Interviewer: This site offers an exposed strand with backbone hydrogen bonds to satisfy, flanked by an acidic loop, arginines and hydrophobic patches. How does one small protein suit all of that? The target is linear gramicidin synthase subunit D from Chromobacterium violaceum, and the binder has 66 residues.

The target sequence is: MQEGILFHHLLGGEGDAYLLYDLLAFDSRERLNGFLASLQQVVDRHDILRTGVLWQDLPEPVQVVWRQAPVQVETVALDPADGPLAQQLEARYHPRRHRIDVRQAPLLRGFVAAEEGTGRQYLQLLFHHLAIDHTTLGFLLDEIRLLQQGQGAELPPPLPFRQFVAQARLA

The starting binder is: RFYLTAVVDDETGPALVRKLGPEKIKTPKEARRAIRAFRKHVKKLLKNLGLKYKVRIELDFDPSAQ

Co-folded model of the target and the binder:
Amino acid sequence: MQEGILFHHLLGGEGDAYLLYDLLAFDSRERLNGFLASLQQVVDRHDILRTGVLWQDLPEPVQVVWRQAPVQVETVALDPADGPLAQQLEARYHPRRHRIDVRQAPLLRGFVAAEEGTGRQYLQLLFHHLAIDHTTLGFLLDEIRLLQQGQGAELPPPLPFRQFVAQARLA
Amino acid sequence: RFYLTAVVDDETGPALVRKLGPEKIKTPKEARRAIRAFRKHVKKLLKNLGLKYKVRIELDFDPSAQ
């Protein structure tokens, strides 16, 4: 199925049917930064999350698991006069009209807007179905929650990339 | 389903390179040919990225993929 998702992405167009998002709100910059730090820790724990896809100048497309994959987060300047910031952020970075570079691991992108006067922060968190579906996102958020509560030691070991593997070794 | 995976022998950069999609392999001869071809492909990819790492090719079986 990953091949079909990649093929759809390469066809191009205005949006990406396999790009998903979650719009999050934080009551301070400190809380947002804590979330992002925990998110990076979870990405660092799991090989599948550090995955990007390469195809250019290759006979066939490959997925590459990187040992280090910083989550890309961009601060966005939005004019409050143009409407509520959360709605502006969601619309600007909506999968209907926005695409990400799936070559750059992890397949997560954050866009942040700060609300003046309240200290509130909004995060449009994009993730690509090539590596991250809704079940994976739920798992990520659960691990982030444990880390934020100081319960990182209670995280289970990461599951192997594959549980049943028949391996052929070249001598 | 069978998948071709290269394990990259280094502590930085890529850890694994996996061919997207499963292989249709029915015989040991087909497996050996696929492994040899993929190793050549991965070495070329790493060289194009400016990397000179040793790789070990694994043919992974995923029984959950029916």

Designer: All structures and outcomes here are computed rather than measured. The binder's second strand pairs with the target's backbone at Gln63 and Val65, while its helix lies against the acidic loop. Each step makes substitutions in the parent sequence, meaning the best binder so far.

Interviewer: What happens with arginine 39 to isoleucine?

Designer: Arg39, in the helix, has no stable contact with the target. The substitution is predicted to diminish binding greatly, and no reliable binding arrangement emerges. A beta-branched residue may suit the helix poorly, but the contacts offer no explanation.

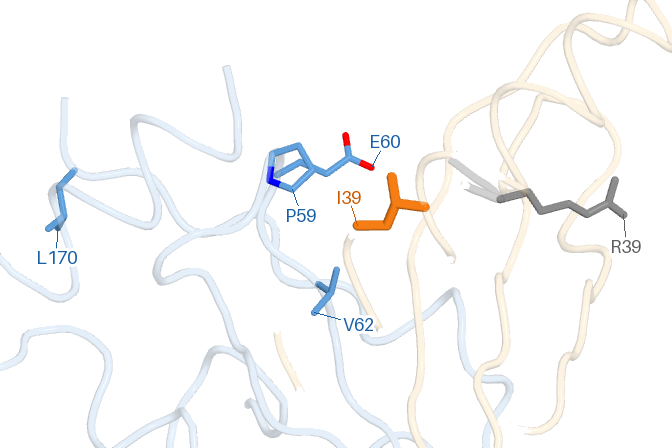
Arginine 39 to isoleucine, with the old side chain gray, the new one orange, and target Pro59, Glu60, Val62 and Leu170 blue. Dashes in these pictures mark polar contacts in a single prediction; a bond that most other predictions lack is treated as absent in the text.

Interviewer: And aspartate 10 to leucine?

Designer: This loop aspartate hydrogen-bonds through its backbone to target Arg67. Leucine comes out behind in the prediction, with its placement uncertain. A negative charge may be useful near that arginine, or aspartate may shape the loop.

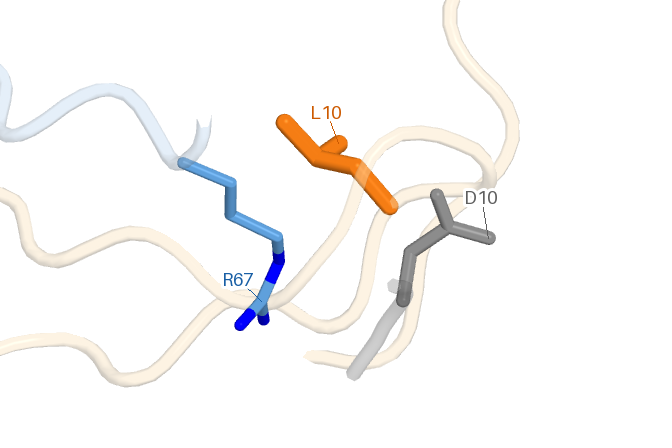
Aspartate 10 to leucine, overlaid on the parent's pose beside target Arg67.

Interviewer: What about glutamate 11 to proline with leucine 16 to tyrosine?

Designer: Glu11, in the loop, only grazes target Arg67, while Leu16, on the second strand, pairs with and rests against target Val65. The modelled interaction gets stronger, and this becomes the parent sequence. Tyr16 keeps those contacts and reaches target Asp47 and Phe161, while Pro11 remains peripheral. The ring may cover more surface and proline may stiffen the loop, but their contributions cannot be separated.

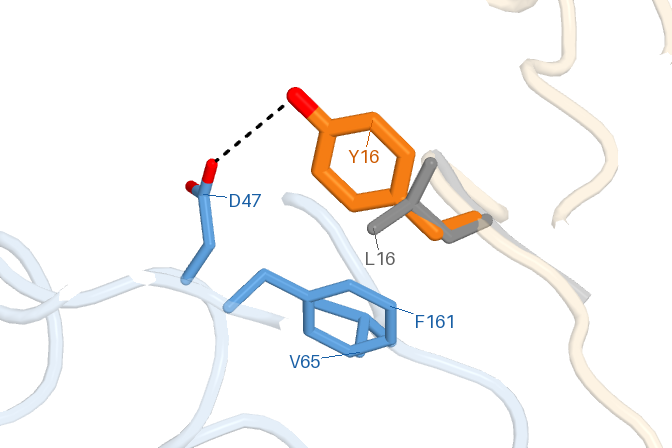
Leucine 16 to tyrosine, with target Asp47, Val65 and Phe161.

Interviewer: How do alanine 15 to leucine and arginine 18 to asparagine fare?

Designer: Both sit on the pairing strand, where Ala15 touches target Arg67, and Arg18 touches target Phe161 and Arg162. The prediction is about level, so the parent stays. Leu15 adds packing against target Asp47 and Val65, while Asn18 trades the arginine's packing for contact and an extra hydrogen bond with target Gln63. Backbone pairing survives, which may explain the tolerance.

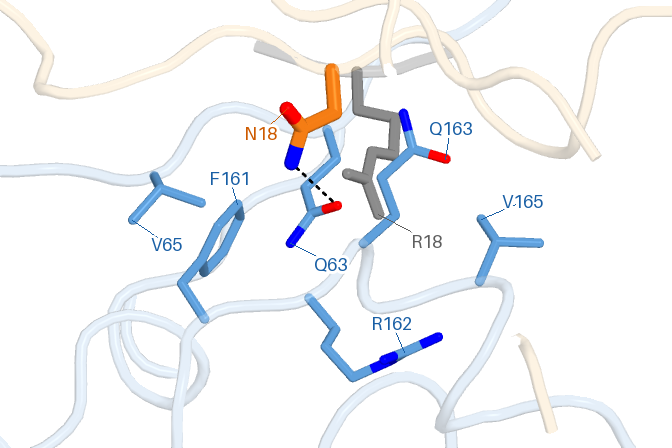
Arginine 18 to asparagine, with target Gln63, Phe161 and Arg162.

Interviewer: Suppose instead we take alanine 15 to tyrosine and arginine 18 to tryptophan?

Designer: Starting from those same contacts, this pair is far inferior by the score and has no dependable placement. Two bulky rings may crowd the paired strands, though either could be responsible.

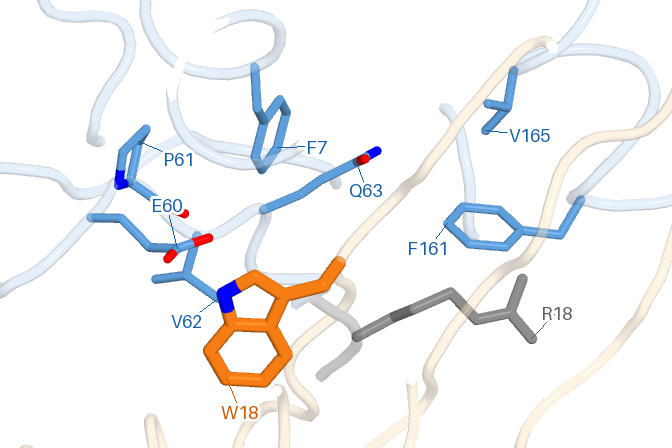
Arginine 18 to tryptophan, with target Pro61, Gln63 and Phe161.

Interviewer: What does aspartate 60 to histidine do?

Designer: Asp60, on the binder's third strand, forms a salt bridge with target Arg162. The substitution is predicted to impair binding. Histidine still touches that arginine, but the bridge disappears, and binder Tyr16 loses target Phe161. The missing charge pair is the likely cost.

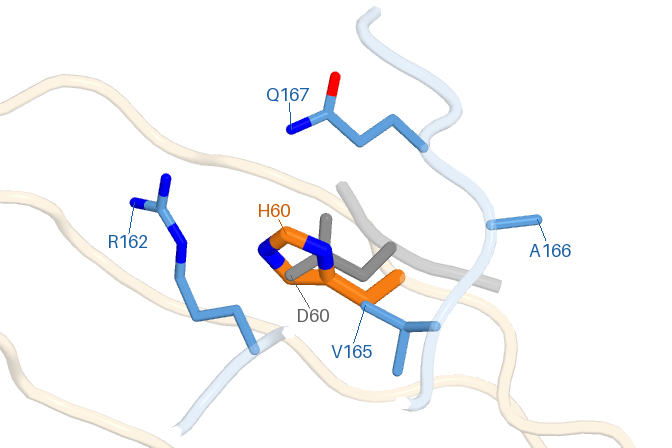
Aspartate 60 to histidine, with target Arg162 and Val165.

Interviewer: And proline 22 to arginine?

Designer: Pro22 sits in a loop without a lasting target contact. Predicted binding is essentially unchanged, and the parent is kept. Arginine finds no partner either, probably because it lies outside the interface.

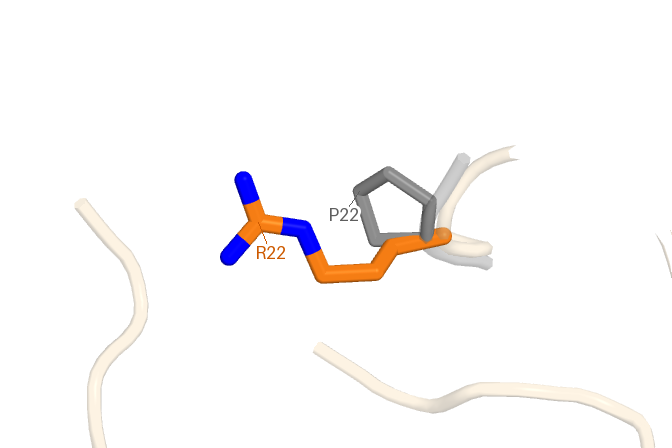
Proline 22 to arginine, with no target residue close enough to draw.

Interviewer: What comes of arginine 1 to alanine with glycine 13 to methionine?

Designer: Arg1, on the first strand, has no regular partner, whereas loop residue Gly13 bonds backbone to backbone with target Arg67. The modelled interaction gets much weaker. Met13 still hydrogen-bonds to that arginine, but no longer between backbones, and binder Leu45 loses target Leu54. Glycine may permit a turn that methionine strains, although an effect at position 1 remains possible.

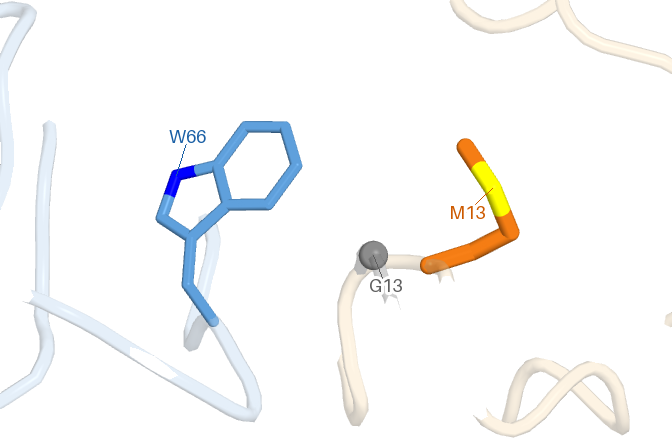
Glycine 13 to methionine, beside target Trp66.

Interviewer: How about tyrosine 3 to phenylalanine?

Designer: Tyr3, on the first strand, makes no persistent target contact. The variant is inferior by the score. Phenylalanine makes none either, so the interface does not explain why removing the hydroxyl matters.

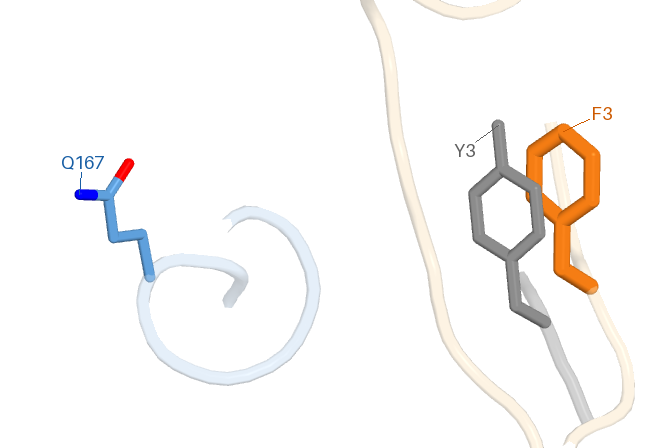
Tyrosine 3 to phenylalanine, near target Gln167.

Interviewer: And aspartate 10 to asparagine with asparagine 48 to glutamate?

Designer: Asp10 has its backbone bond to target Arg67, and Asn48, in the helix, hydrogen-bonds to the backbone of target Asp57. This step is predicted to diminish binding. Asn10 keeps its bond, but Glu48 only brushes target Asp57 and Leu58, and binder His41 loses a hydrogen bond to target Glu60. Plausible causes are adding negative charge beside an acidic loop and removing it near an arginine.

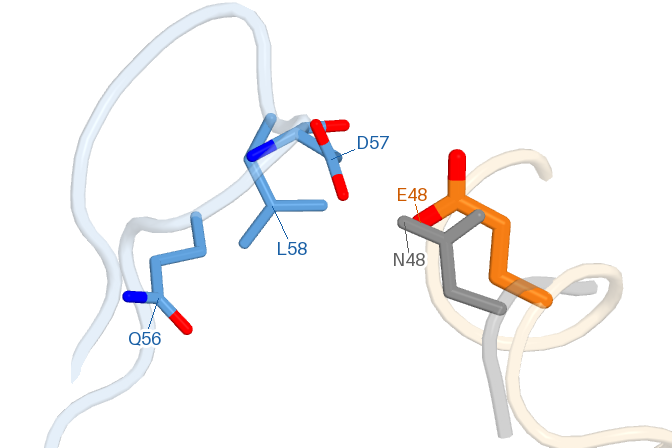
Asparagine 48 to glutamate, with target Gln56, Asp57 and Leu58.

Interviewer: What about threonine 12 to valine and lysine 19 to valine?

Designer: Thr12, in the loop, skims target Arg67 and Gln68, while Lys19, on the second strand, forms a salt bridge with target Glu60. The pair comes out far behind in the prediction, without a trustworthy pose. Losing the bridge is a reasonable suspect, but this step does not isolate it.

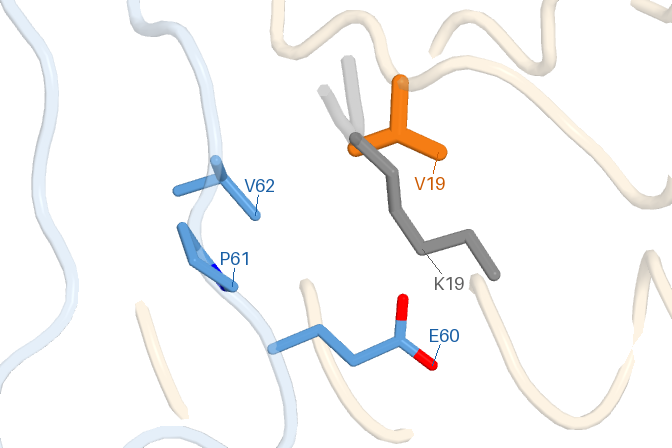
Lysine 19 to valine, overlaid on the parent's pose beside target Glu60, Pro61 and Val62.

Interviewer: How does leucine 49 to valine turn out?

Designer: Leu49 reaches from the helix to target Trp66. With valine, the modelled interaction gets weaker. That contact disappears, presumably because the shorter side chain cannot reach the ring.

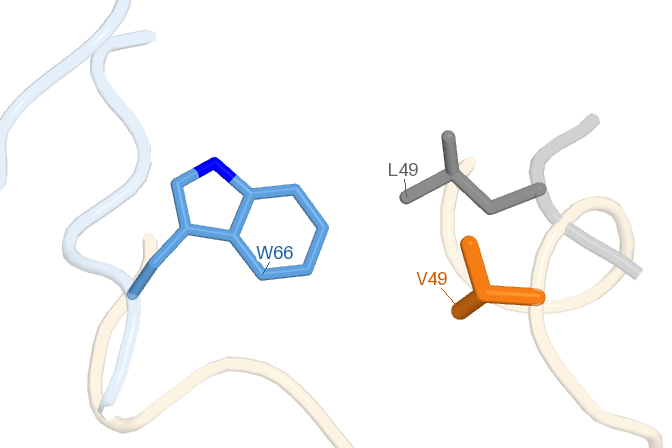
Leucine 49 to valine, beside target Trp66.

Interviewer: And histidine 41 to threonine?

Designer: His41, in the helix, lies against target Leu58, Pro59 and Glu60, bonding to the glutamate's backbone. Threonine is predicted to boost binding and joins the parent sequence. It touches target Pro59 and hydrogen-bonds to Glu60, while binder Lys44 gains a salt bridge with target Asp57 and packing against Leu58. The smaller residue may let the helix settle more comfortably against the acidic loop.

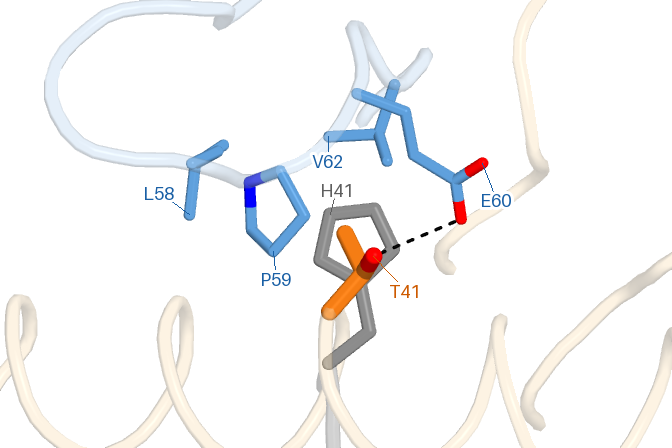
Histidine 41 to threonine, with target Leu58, Pro59 and Glu60.

Interviewer: What follows from tyrosine 16 to leucine with lysine 44 to asparagine?

Designer: Tyr16 now touches target Val65, Phe161 and Arg162, and Lys44 has that bridge to target Asp57. The result is roughly a tie by the score, so the parent stands. Leu16 retains target Val65 and Phe161, while Asn44 hardly reaches the acidic loop. This suggests that neither the tyrosine ring nor that bridge is essential here.

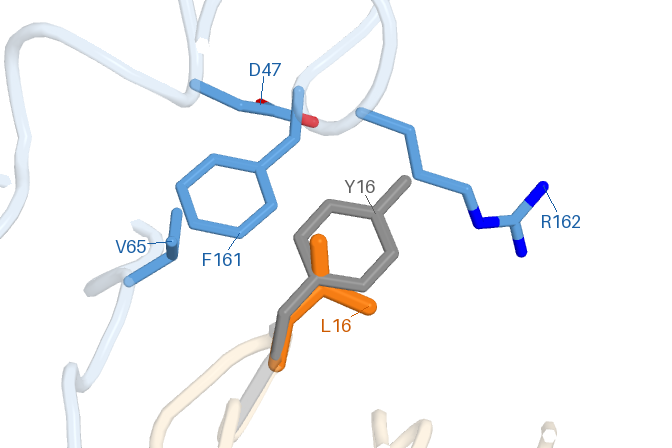
Tyrosine 16 to leucine, with target Val65, Phe161 and Arg162.

Interviewer: What if tyrosine 3 to phenylalanine accompanies alanine 15 to leucine?

Designer: Tyr3 still lacks a steady partner, and Ala15 pairs with target Val65 and touches Arg67. Predicted binding scarcely moves, and neither substitution is kept. Phe3 remains unengaged, while Leu15 adds target Asp47. Leucine might offset the earlier cost of phenylalanine, but the parent has also changed.

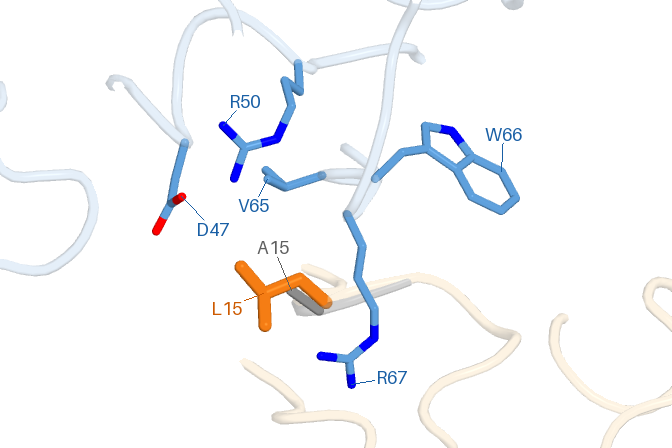
Alanine 15 to leucine, with target Asp47, Val65 and Arg67.

Interviewer: And alanine 15 to leucine with arginine 18 to asparagine, on this parent?

Designer: Ala15 has the same contacts, while Arg18 pairs with target Gln63, touches Phe161 and sits near the like charge of Arg162. The prediction again comes out about even, leaving the parent in place. Leu15 reaches target Asp47 and Asn18 adds a hydrogen bond to target Gln63, but binder Leu20 exchanges target Gln2 and Leu6 for Val62. Relief of repulsion and lost packing may cancel.

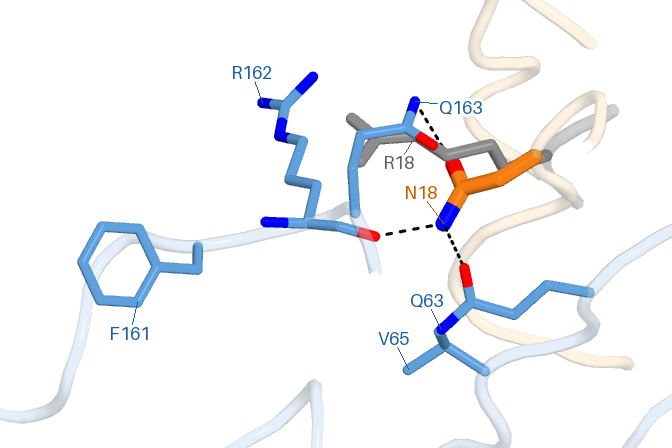
Arginine 18 to asparagine, with target Gln63, Phe161 and Arg162.

Interviewer: Which design is best overall?

Designer: It carries glutamate 11 to proline, leucine 16 to tyrosine and histidine 41 to threonine. It comes out far ahead of the start in the prediction, with a confidently modelled interface.

Its sequence is: RFYLTAVVDDPTGPAYVRKLGPEKIKTPKEARRAIRAFRKTVKKLLKNLGLKYKVRIELDFDPSAQ

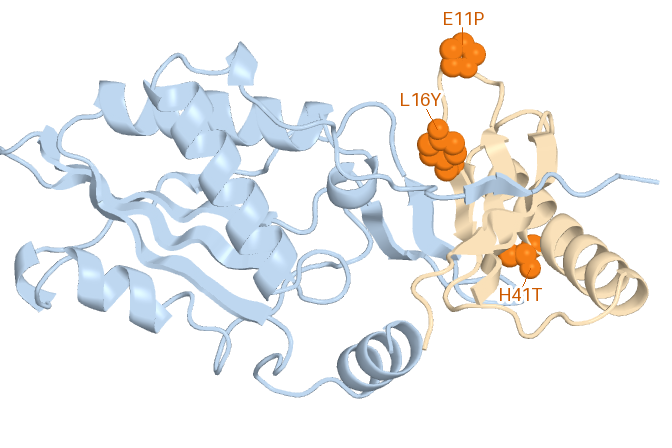
The final complex, with the target pale blue, the binder pale orange and the substituted side chains as orange spheres.

Interviewer: So what does this target want from a binder?

Designer: The predictions favor backbone pairing from binder positions 15 to 20 with target Val65, Gln63 and Pro61, and from positions 59 and 61 with target Ala166 and Phe164. Around that framework, they favor hydrophobic side chains with enough reach: tyrosine or leucine at 16 against target Val65 and Phe161, and leucine at 49 against target Trp66. A small polar threonine at 41 suits the acidic loop, and aspartate at 60 complements target Arg162. Aspartate at 10 also looks worth keeping, as do binder Gly13, Lys19 and Asn48, although evidence for those three comes from paired substitutions.

The predictions disfavor bulky aromatics at 15 and 18 together, shortening position 49, and probably adding an acid beside target Asp57. They also argue for care with binder Arg39 and Tyr3, where a substitution can impair predicted binding even without a steady target contact.